Mutating a nanobody against a DUF4177 domain-containing protein

The target is a DUF4177 domain-containing protein from Bacteroidota: MKKVIILAIALLVSFHSFSQTDTTKIEQYCEVIATPRLLSNKVTLEVNYGEEKSYWRDTRLKNDDGKLKKFNTIIDALNYMGKQGWAFVNAYPVKIGDIQIYHYGFRKLFSRSEVSDN

The binder starts as this nanobody: QVQLVETGGGLVQAGGSLRLSCVASGGTSSIYQMGWFRQAPGKERDFVAGIRIEIGLTYYQDSVKGRFTISRDNAKNTVYLQMNSLKPEDTAVYYCKAQLKDGSGGPGKDDVWGRGTLVTVSS

Predicted starting complex, target first:
Amino acid sequence: MKKVIILAIALLVSFHSFSQTDTTKIEQYCEVIATPRLLSNKVTLEVNYGEEKSYWRDTRLKNDDGKLKKFNTIIDALNYMGKQGWAFVNAYPVKIGDIQIYHYGFRKLFSRSEVSDN
Amino acid sequence: QVQLVETGGGLVQAGGSLRLSCVASGGTSSIYQMGWFRQAPGKERDFVAGIRIEIGLTYYQDSVKGRFTISRDNAKNTVYLQMNSLKPEDTAVYYCKAQLKDGSGGPGKDDVWGRGTLVTVSS
């Protein structure tokens, strides 16, 4: 009787501890720039997470072999972002000289342990 | 094809300022981003600052944030590094780097370097 009660309390404490795992989520945003390829219908993406960078990097989305990732359509690119856990927020064109380049805003929920302070 | 020439290096006292220039030529429309690296004696070449040519996004190594400003003049195909509040540890040869838009060649194949310009900061 006492050993069964002690075991049940330990299980309840264990379940309580698991249920009290930090579930705090922090909303993060990224900006995606979609660039159509000049000689094809394909699209490439750049992803900017908004935090200051402290090292040289190419923000263009790449395959595992290091080559630019290409999408057949804008919708294919948006679906890719969705598969990565990003939710679409807004899209808008930005004029740079004579060229319009579409920007796409995305958001995603992260745990505090996943978010860098710097 | 693309060539980079750095100018503006020299000797300056600690706390002083210097402006480096990097002029790009030979197919500059193919440039995705440019930046500055530096190499102190006995050290490896380290990143300093970068700029996305088309959108103007800038980024910096932590040790230079607030002191250095990278900027561009696309009409002159030139990128600048304004260096303020200089410290003796900023002494190095400063190199301009350009990365080309065509990412098909993989790492390192799209990079172009200048010859470098010496910056010496005396205490």

The target site combines strand residues, including R37, E46, I96, I99 and I101, with loop residues, including the aromatic pair Y55 and W56 and the charged R57, D58, R60, K67 and K70. Numbering is sequential along each chain, with no antibody scheme. Every structure and outcome here is a computed view of the interface, not a laboratory measurement. All mutations are in the binder, and each mutant is compared with the template, the best design so far.

Would K101->Q/S104->G hurt the binder's grip on the target? In CDR3, K101 hydrogen-bonds through its backbone to target R60, while S104 only grazes target K67.

Result: No, it is predicted to improve it, and this mutant becomes the template. Q101 keeps the backbone bond, and G104 makes no lasting contact. The binder shifts, its D62 gaining a hydrogen bond to target Y55 and its F47 leaving target S54. Shedding a positive charge near target R60 may help, though neither mutation is tested alone.

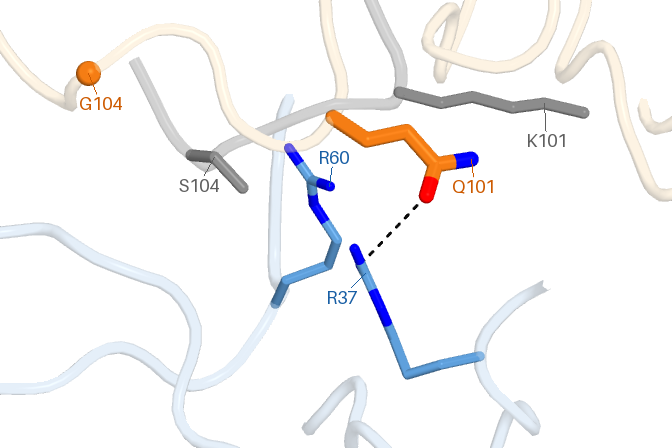
K101->Q/S104->G is shown with target R37 and R60, with old side chains gray, new ones orange and target residues blue. These views use one predicted model apiece and draw its polar contacts as dashes; the discussion ignores those that don't recur across predictions.

Would G56->Y/Q99->W/L100->F help or hurt the interaction? G56 in CDR2 has no regular partner. In CDR3, Q99 hydrogen-bonds to target D58, and L100 brushes target R60.

Result: Hurt, and badly, in the prediction. The mutant cannot be placed reliably, so the template stays. Three aromatic rings may crowd the interface, and tryptophan is unlikely to reproduce the glutamine's hydrogen bond.

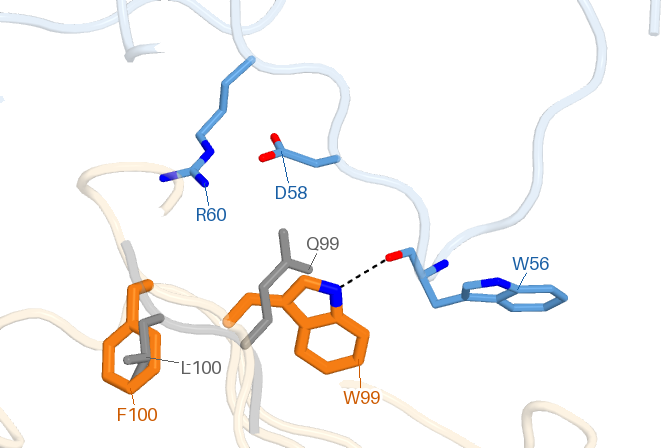
Q99->W/L100->F is shown with target W56, D58 and R60.

What would you expect Y59->N/K97->E to do to binding strength, if anything? Y59 in CDR2 rests against target Y55 and W56, and K97 in CDR3 lies against the same tryptophan.

Result: Probably weaken it greatly, as no dependable complex is predicted. Both replacements are shorter, which may leave target W56 poorly covered, and a carboxylate generally suits an aromatic face less well than lysine does.

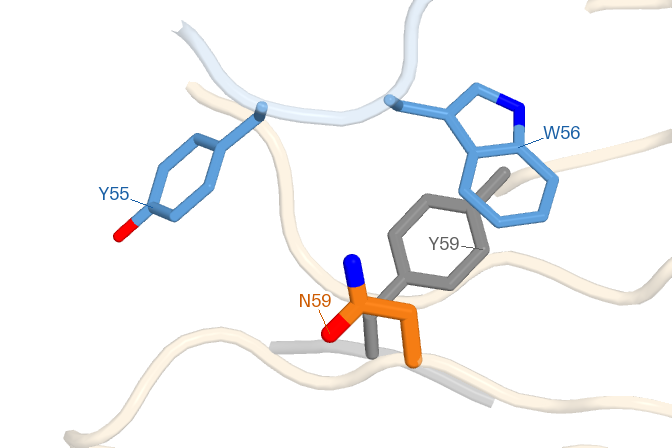
Y59->N is shown with target Y55 and W56.

Would Y59->I/D102->S disrupt binding? Y59 covers target Y55 and W56, while D102 in CDR3 forms a salt bridge with target R37.

Result: Yes, binding is predicted to weaken, and the binder's placement becomes uncertain. Serine cannot supply the charge for a salt bridge, and branched isoleucine may fit the aromatic pair poorly. Either could be responsible.

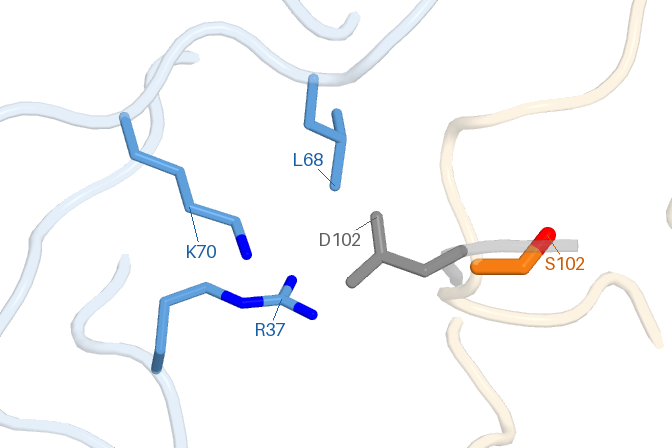
D102->S is shown with target R37, L68 and K70.

Would G56->T/D102->V loosen the binder's hold? G56 makes no consistent contact, whereas D102 pairs with target R37.

Result: Yes, predicted binding falls sharply, with no trustworthy arrangement of the two chains. Valine removes an acid facing a basic patch, and threonine may strain CDR2 if that loop relies on glycine's backbone freedom.

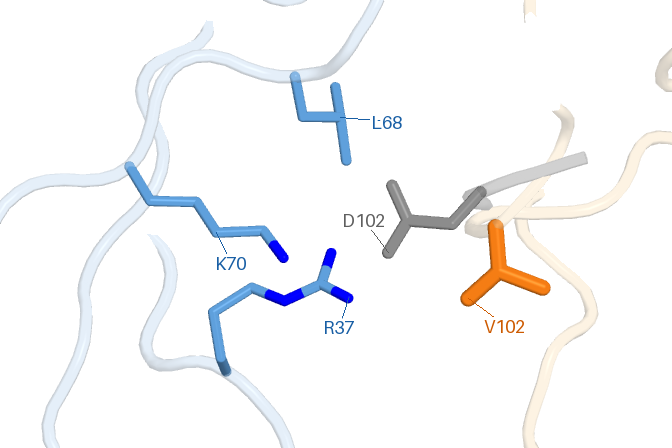
D102->V is laid onto the template's pose, with target R37, L68 and K70.

Would Y32->N/R52->S/G56->N help or hurt? Y32 in CDR1 leans on target D58 and R60. In CDR2, R52 makes a salt bridge with target E46, and G56 has no steady partner.

Result: Hurt, by a large computed margin, leaving the binding geometry unresolved. Serine has neither arginine's reach nor its charge, so the bridge to target E46 is probably lost. The two asparagines could add to the cost.

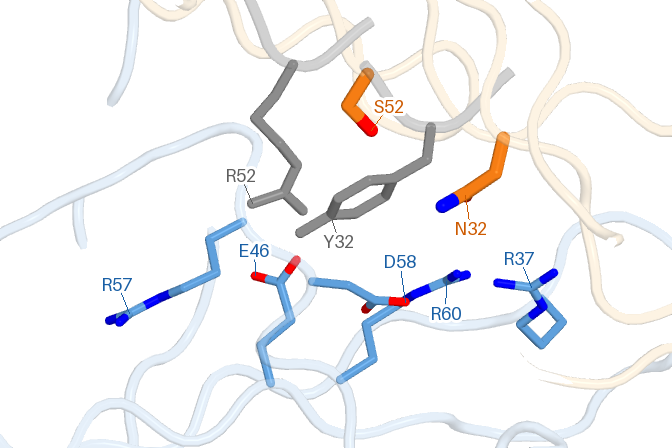
Y32->N/R52->S is shown with target E46, D58 and R60.

What should G35->R/G56->N/D102->I do to binding strength? G35 in CDR1 lightly touches target W56, G56 holds no stable contact, and D102 bridges to target R37.

Result: Probably weaken it severely, as the prediction finds no convincing fit. Arginine may be too large for the space beside target W56, while isoleucine gives up the charge pairing.

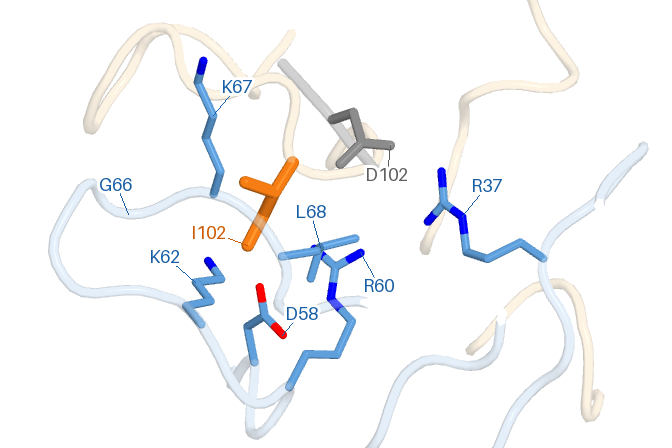
D102->I is laid onto the template's pose, with target R37, R60, K67 and L68.

Would Y32->L/Q33->L disrupt binding? Y32 contacts target D58 and R60. Its CDR1 neighbor Q33 sits against target W56 and hydrogen-bonds to the backbone of target R57.

Result: Yes, modelled binding is heavily disrupted, and no reliable contacts can be read. Leucine side chains cannot form hydrogen bonds, so they plausibly suit this mix of charges and exposed backbone poorly.

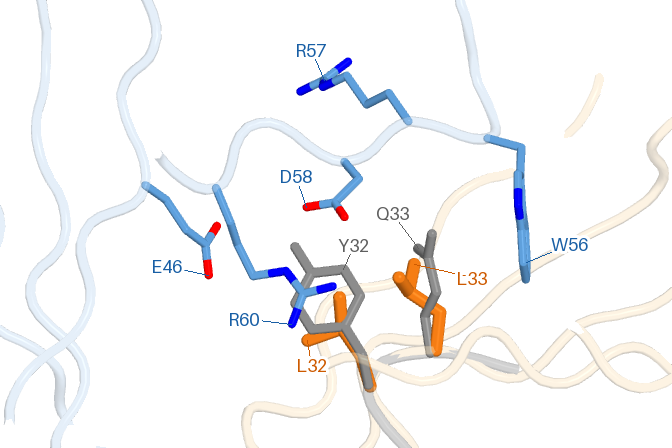
Y32->L/Q33->L is laid onto the template's pose, with target W56, R57, D58 and R60.

Would G35->L/Y59->I hurt the binder's grip? G35 just reaches target W56, and Y59 lies against both that ring and target Y55.

Result: Yes, it is expected to weaken binding greatly, and the complex is poorly defined. The drop exceeds that of Y59->I/D102->S, hinting that bulk at binder position 35 obstructs target W56, although the comparison does not isolate it.

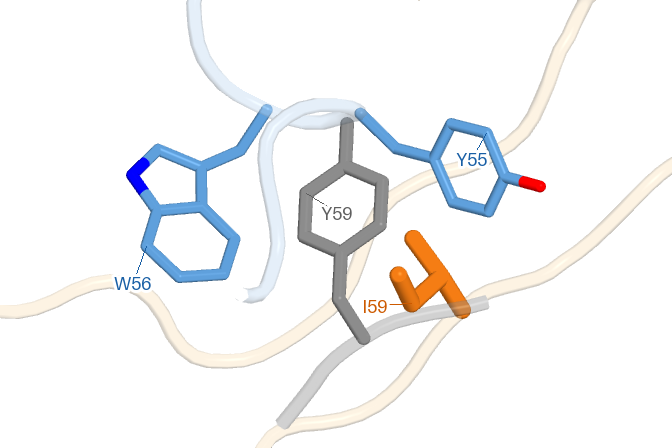
Y59->I is shown with target Y55 and W56.

Would Q33->W/R52->N help or hurt the interaction? Q33 touches target W56 and bonds to the backbone of target R57, while R52 pairs with target E46.

Result: Hurt, very substantially, according to a prediction that cannot settle the binder's position. Asparagine cannot keep the salt bridge, and a rigid tryptophan may fail to reach the target backbone as glutamine does.

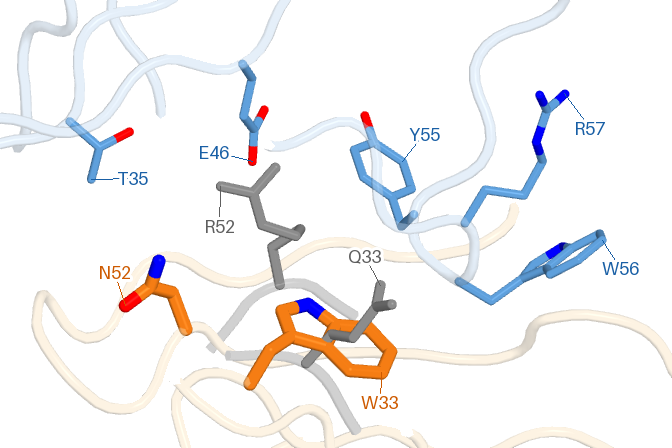
Q33->W/R52->N is shown with target E46, Y55, W56 and R57.

What would you expect Q33->R/Y59->E/L100->P to do to binding? Q33 engages target W56 and the R57 backbone, Y59 rests on target Y55 and W56, and L100 skims target R60.

Result: Probably strengthen it, by the prediction, and all three mutations enter the template. R33 still lies against target W56 and hydrogen-bonds to the backbones of both W56 and R57. E59 keeps contact with target Y55 and bonds to the target W56 backbone. P100 only brushes target R60, while binder E54 gains a salt bridge with target R37. The likely benefit is that flexible, polar side chains can touch the rings while also securing the loop's backbone. Proline may stiffen CDR3 too, so the credit is shared.

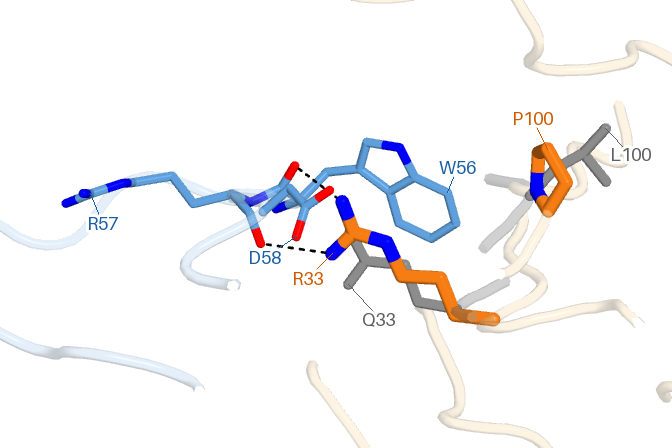
Q33->R/L100->P is shown with target W56, R57 and D58.

Would Y32->E/L57->Q disrupt binding? Y32 now leans on target R60, and L57 in CDR2 touches target I96.

Result: No, predicted binding is enhanced, and this mutant becomes the template. E32 stays against target R60 and forms salt bridges with both it and target R37, while Q57 preserves the contact with target I96. Binder Q99 also settles against target R60, P100 gains a backbone hydrogen bond to that arginine, and D102 meets target K67. An acid between two arginines is an appealing explanation, though Q57 may contribute.

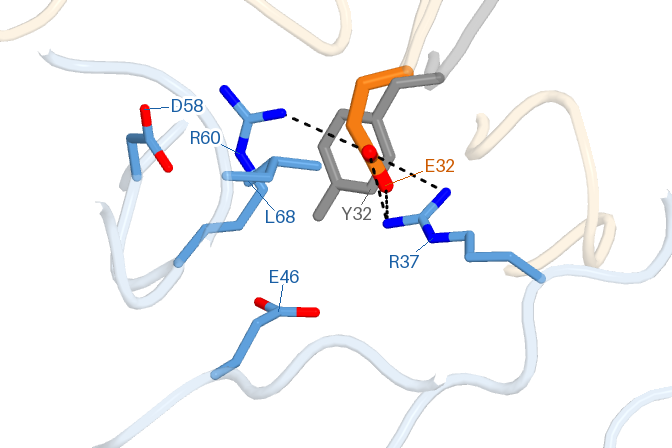
Y32->E is shown with target R37, E46, D58 and R60.

Would R33->I/Q99->V loosen the binder's hold? R33 lies against target W56 and bonds to the W56 and R57 backbones. Q99 bonds to target D58 and touches target R60.

Result: Yes, computed binding is far weaker, with no credible docking, so the template is kept. Both replacements are short, branched and nonpolar, and presumably forfeit the hydrogen bonds that hold this target loop.

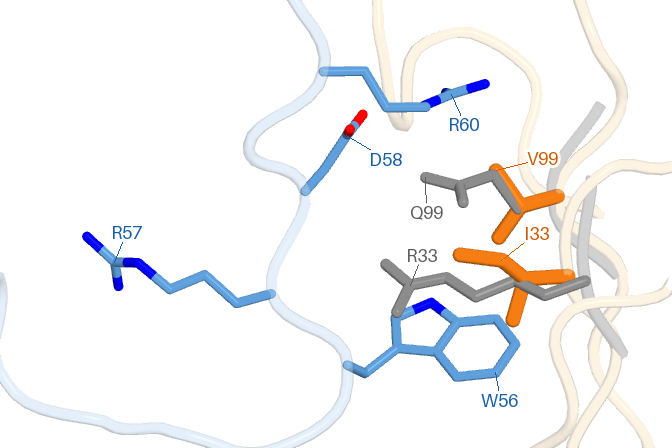
R33->I/Q99->V is laid onto the template's pose, with target W56, R57, D58 and R60.

Would R52->N/Q101->K help or hurt? R52 bridges to target E46, and the backbone of Q101 bonds to target R60.

Result: Hurt, greatly, and the predicted placement is unreliable. Lysine at position 101 makes the same backbone bond in the starting design, so suspicion falls mainly on the lost salt bridge. The restored positive charge may also matter.

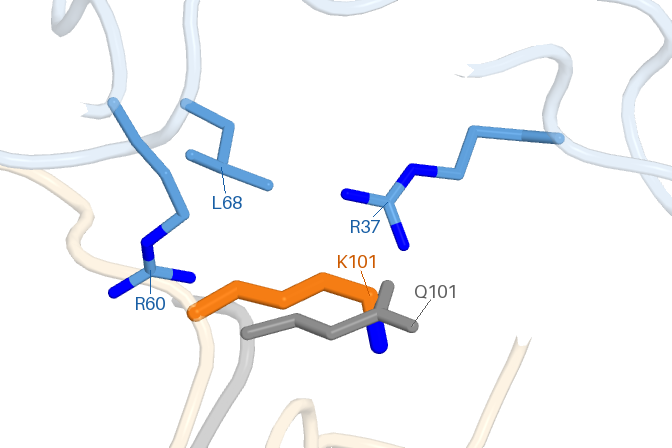
Q101->K is laid onto the template's pose, with target R37, R60 and L68.

What should P100->L/Q101->Y do to binding strength, if anything? Both CDR3 residues hydrogen-bond to target R60 through their backbones.

Result: Probably weaken it greatly, although a complex is still predicted. L100 keeps its backbone bond, but Y101 trades its own for contact with target R37. Binder D102 loses target K67 and its hydrogen bond to the target L68 backbone, binder D111 loses a hydrogen bond to target W56, and binder E32 ends up near the like-charged target E46. These scattered changes suggest that CDR3 is unseated.

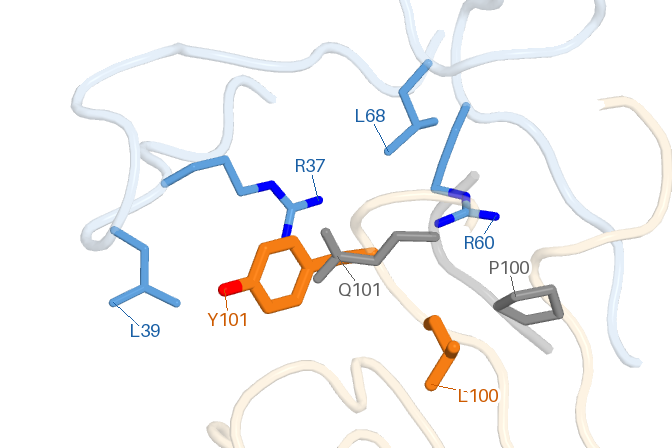
P100->L/Q101->Y is shown with target R37, L39, R60 and L68.

Would E32->M/I55->S disrupt binding? E32 pairs with target R37 and R60, and I55 in CDR2 nestles against target I99 and I101.

Result: Yes, predicted binding is severely disrupted, and no clear binding mode remains. Methionine removes the charge facing the arginines, while serine shrinks a hydrophobic contact. Either loss, or both, could explain the drop.

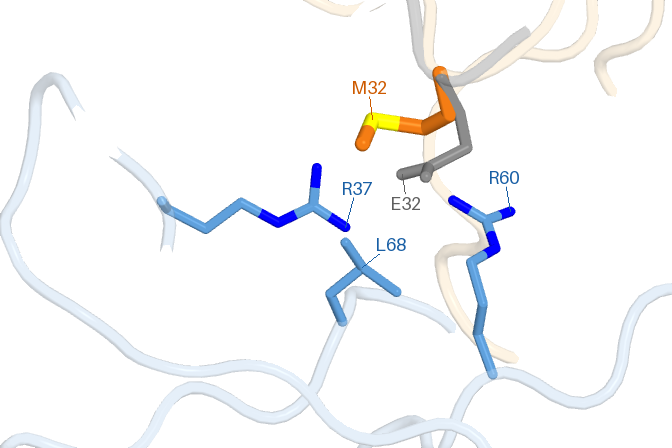
E32->M is laid onto the template's pose, with target R37, R60 and L68.

The best design carries Y32->E/Q33->R/L57->Q/Y59->E/L100->P/K101->Q/S104->G. It has a confidently modelled interface and is predicted to bind far better than the starting nanobody: QVQLVETGGGLVQAGGSLRLSCVASGGTSSIERMGWFRQAPGKERDFVAGIRIEIGQTEYQDSVKGRFTISRDNAKNTVYLQMNSLKPEDTAVYYCKAQPQDGGGGPGKDDVWGRGTLVTVSS

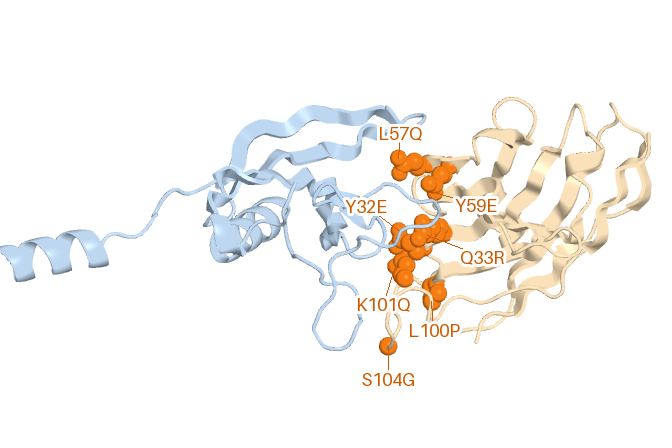
The final complex is shown with the target pale blue, the binder pale orange and side chains that differ from the start as orange spheres.

The predictions favor a binder that surrounds target Y55 and W56 while hydrogen-bonding to their loop. Binder F37, F47 and K97 supply packing, with Q61, D62 and D111 adding hydrogen bonds. Flexible polar side chains are preferred at binder positions 33, 59 and 99: arginine and glutamate for the loop's backbone, and glutamine for target D58.

Around this core, they favor matched charges: binder E32 with target R37 and R60, binder E54 with target R37, binder R52 with target E46, and binder D102 with target K70. Hydrophobic I55 covers target I99 and I101, while the backbones of binder P100 and Q101 hold target R60.

They disfavor mutants that remove those charges, put hydrophobic residues at binder positions 33 or 99, place an aromatic ring at 101, shrink I55, or replace glycines 35 and 56. Because every mutant combines mutations, these preferences are firmer for the combinations than for any single position.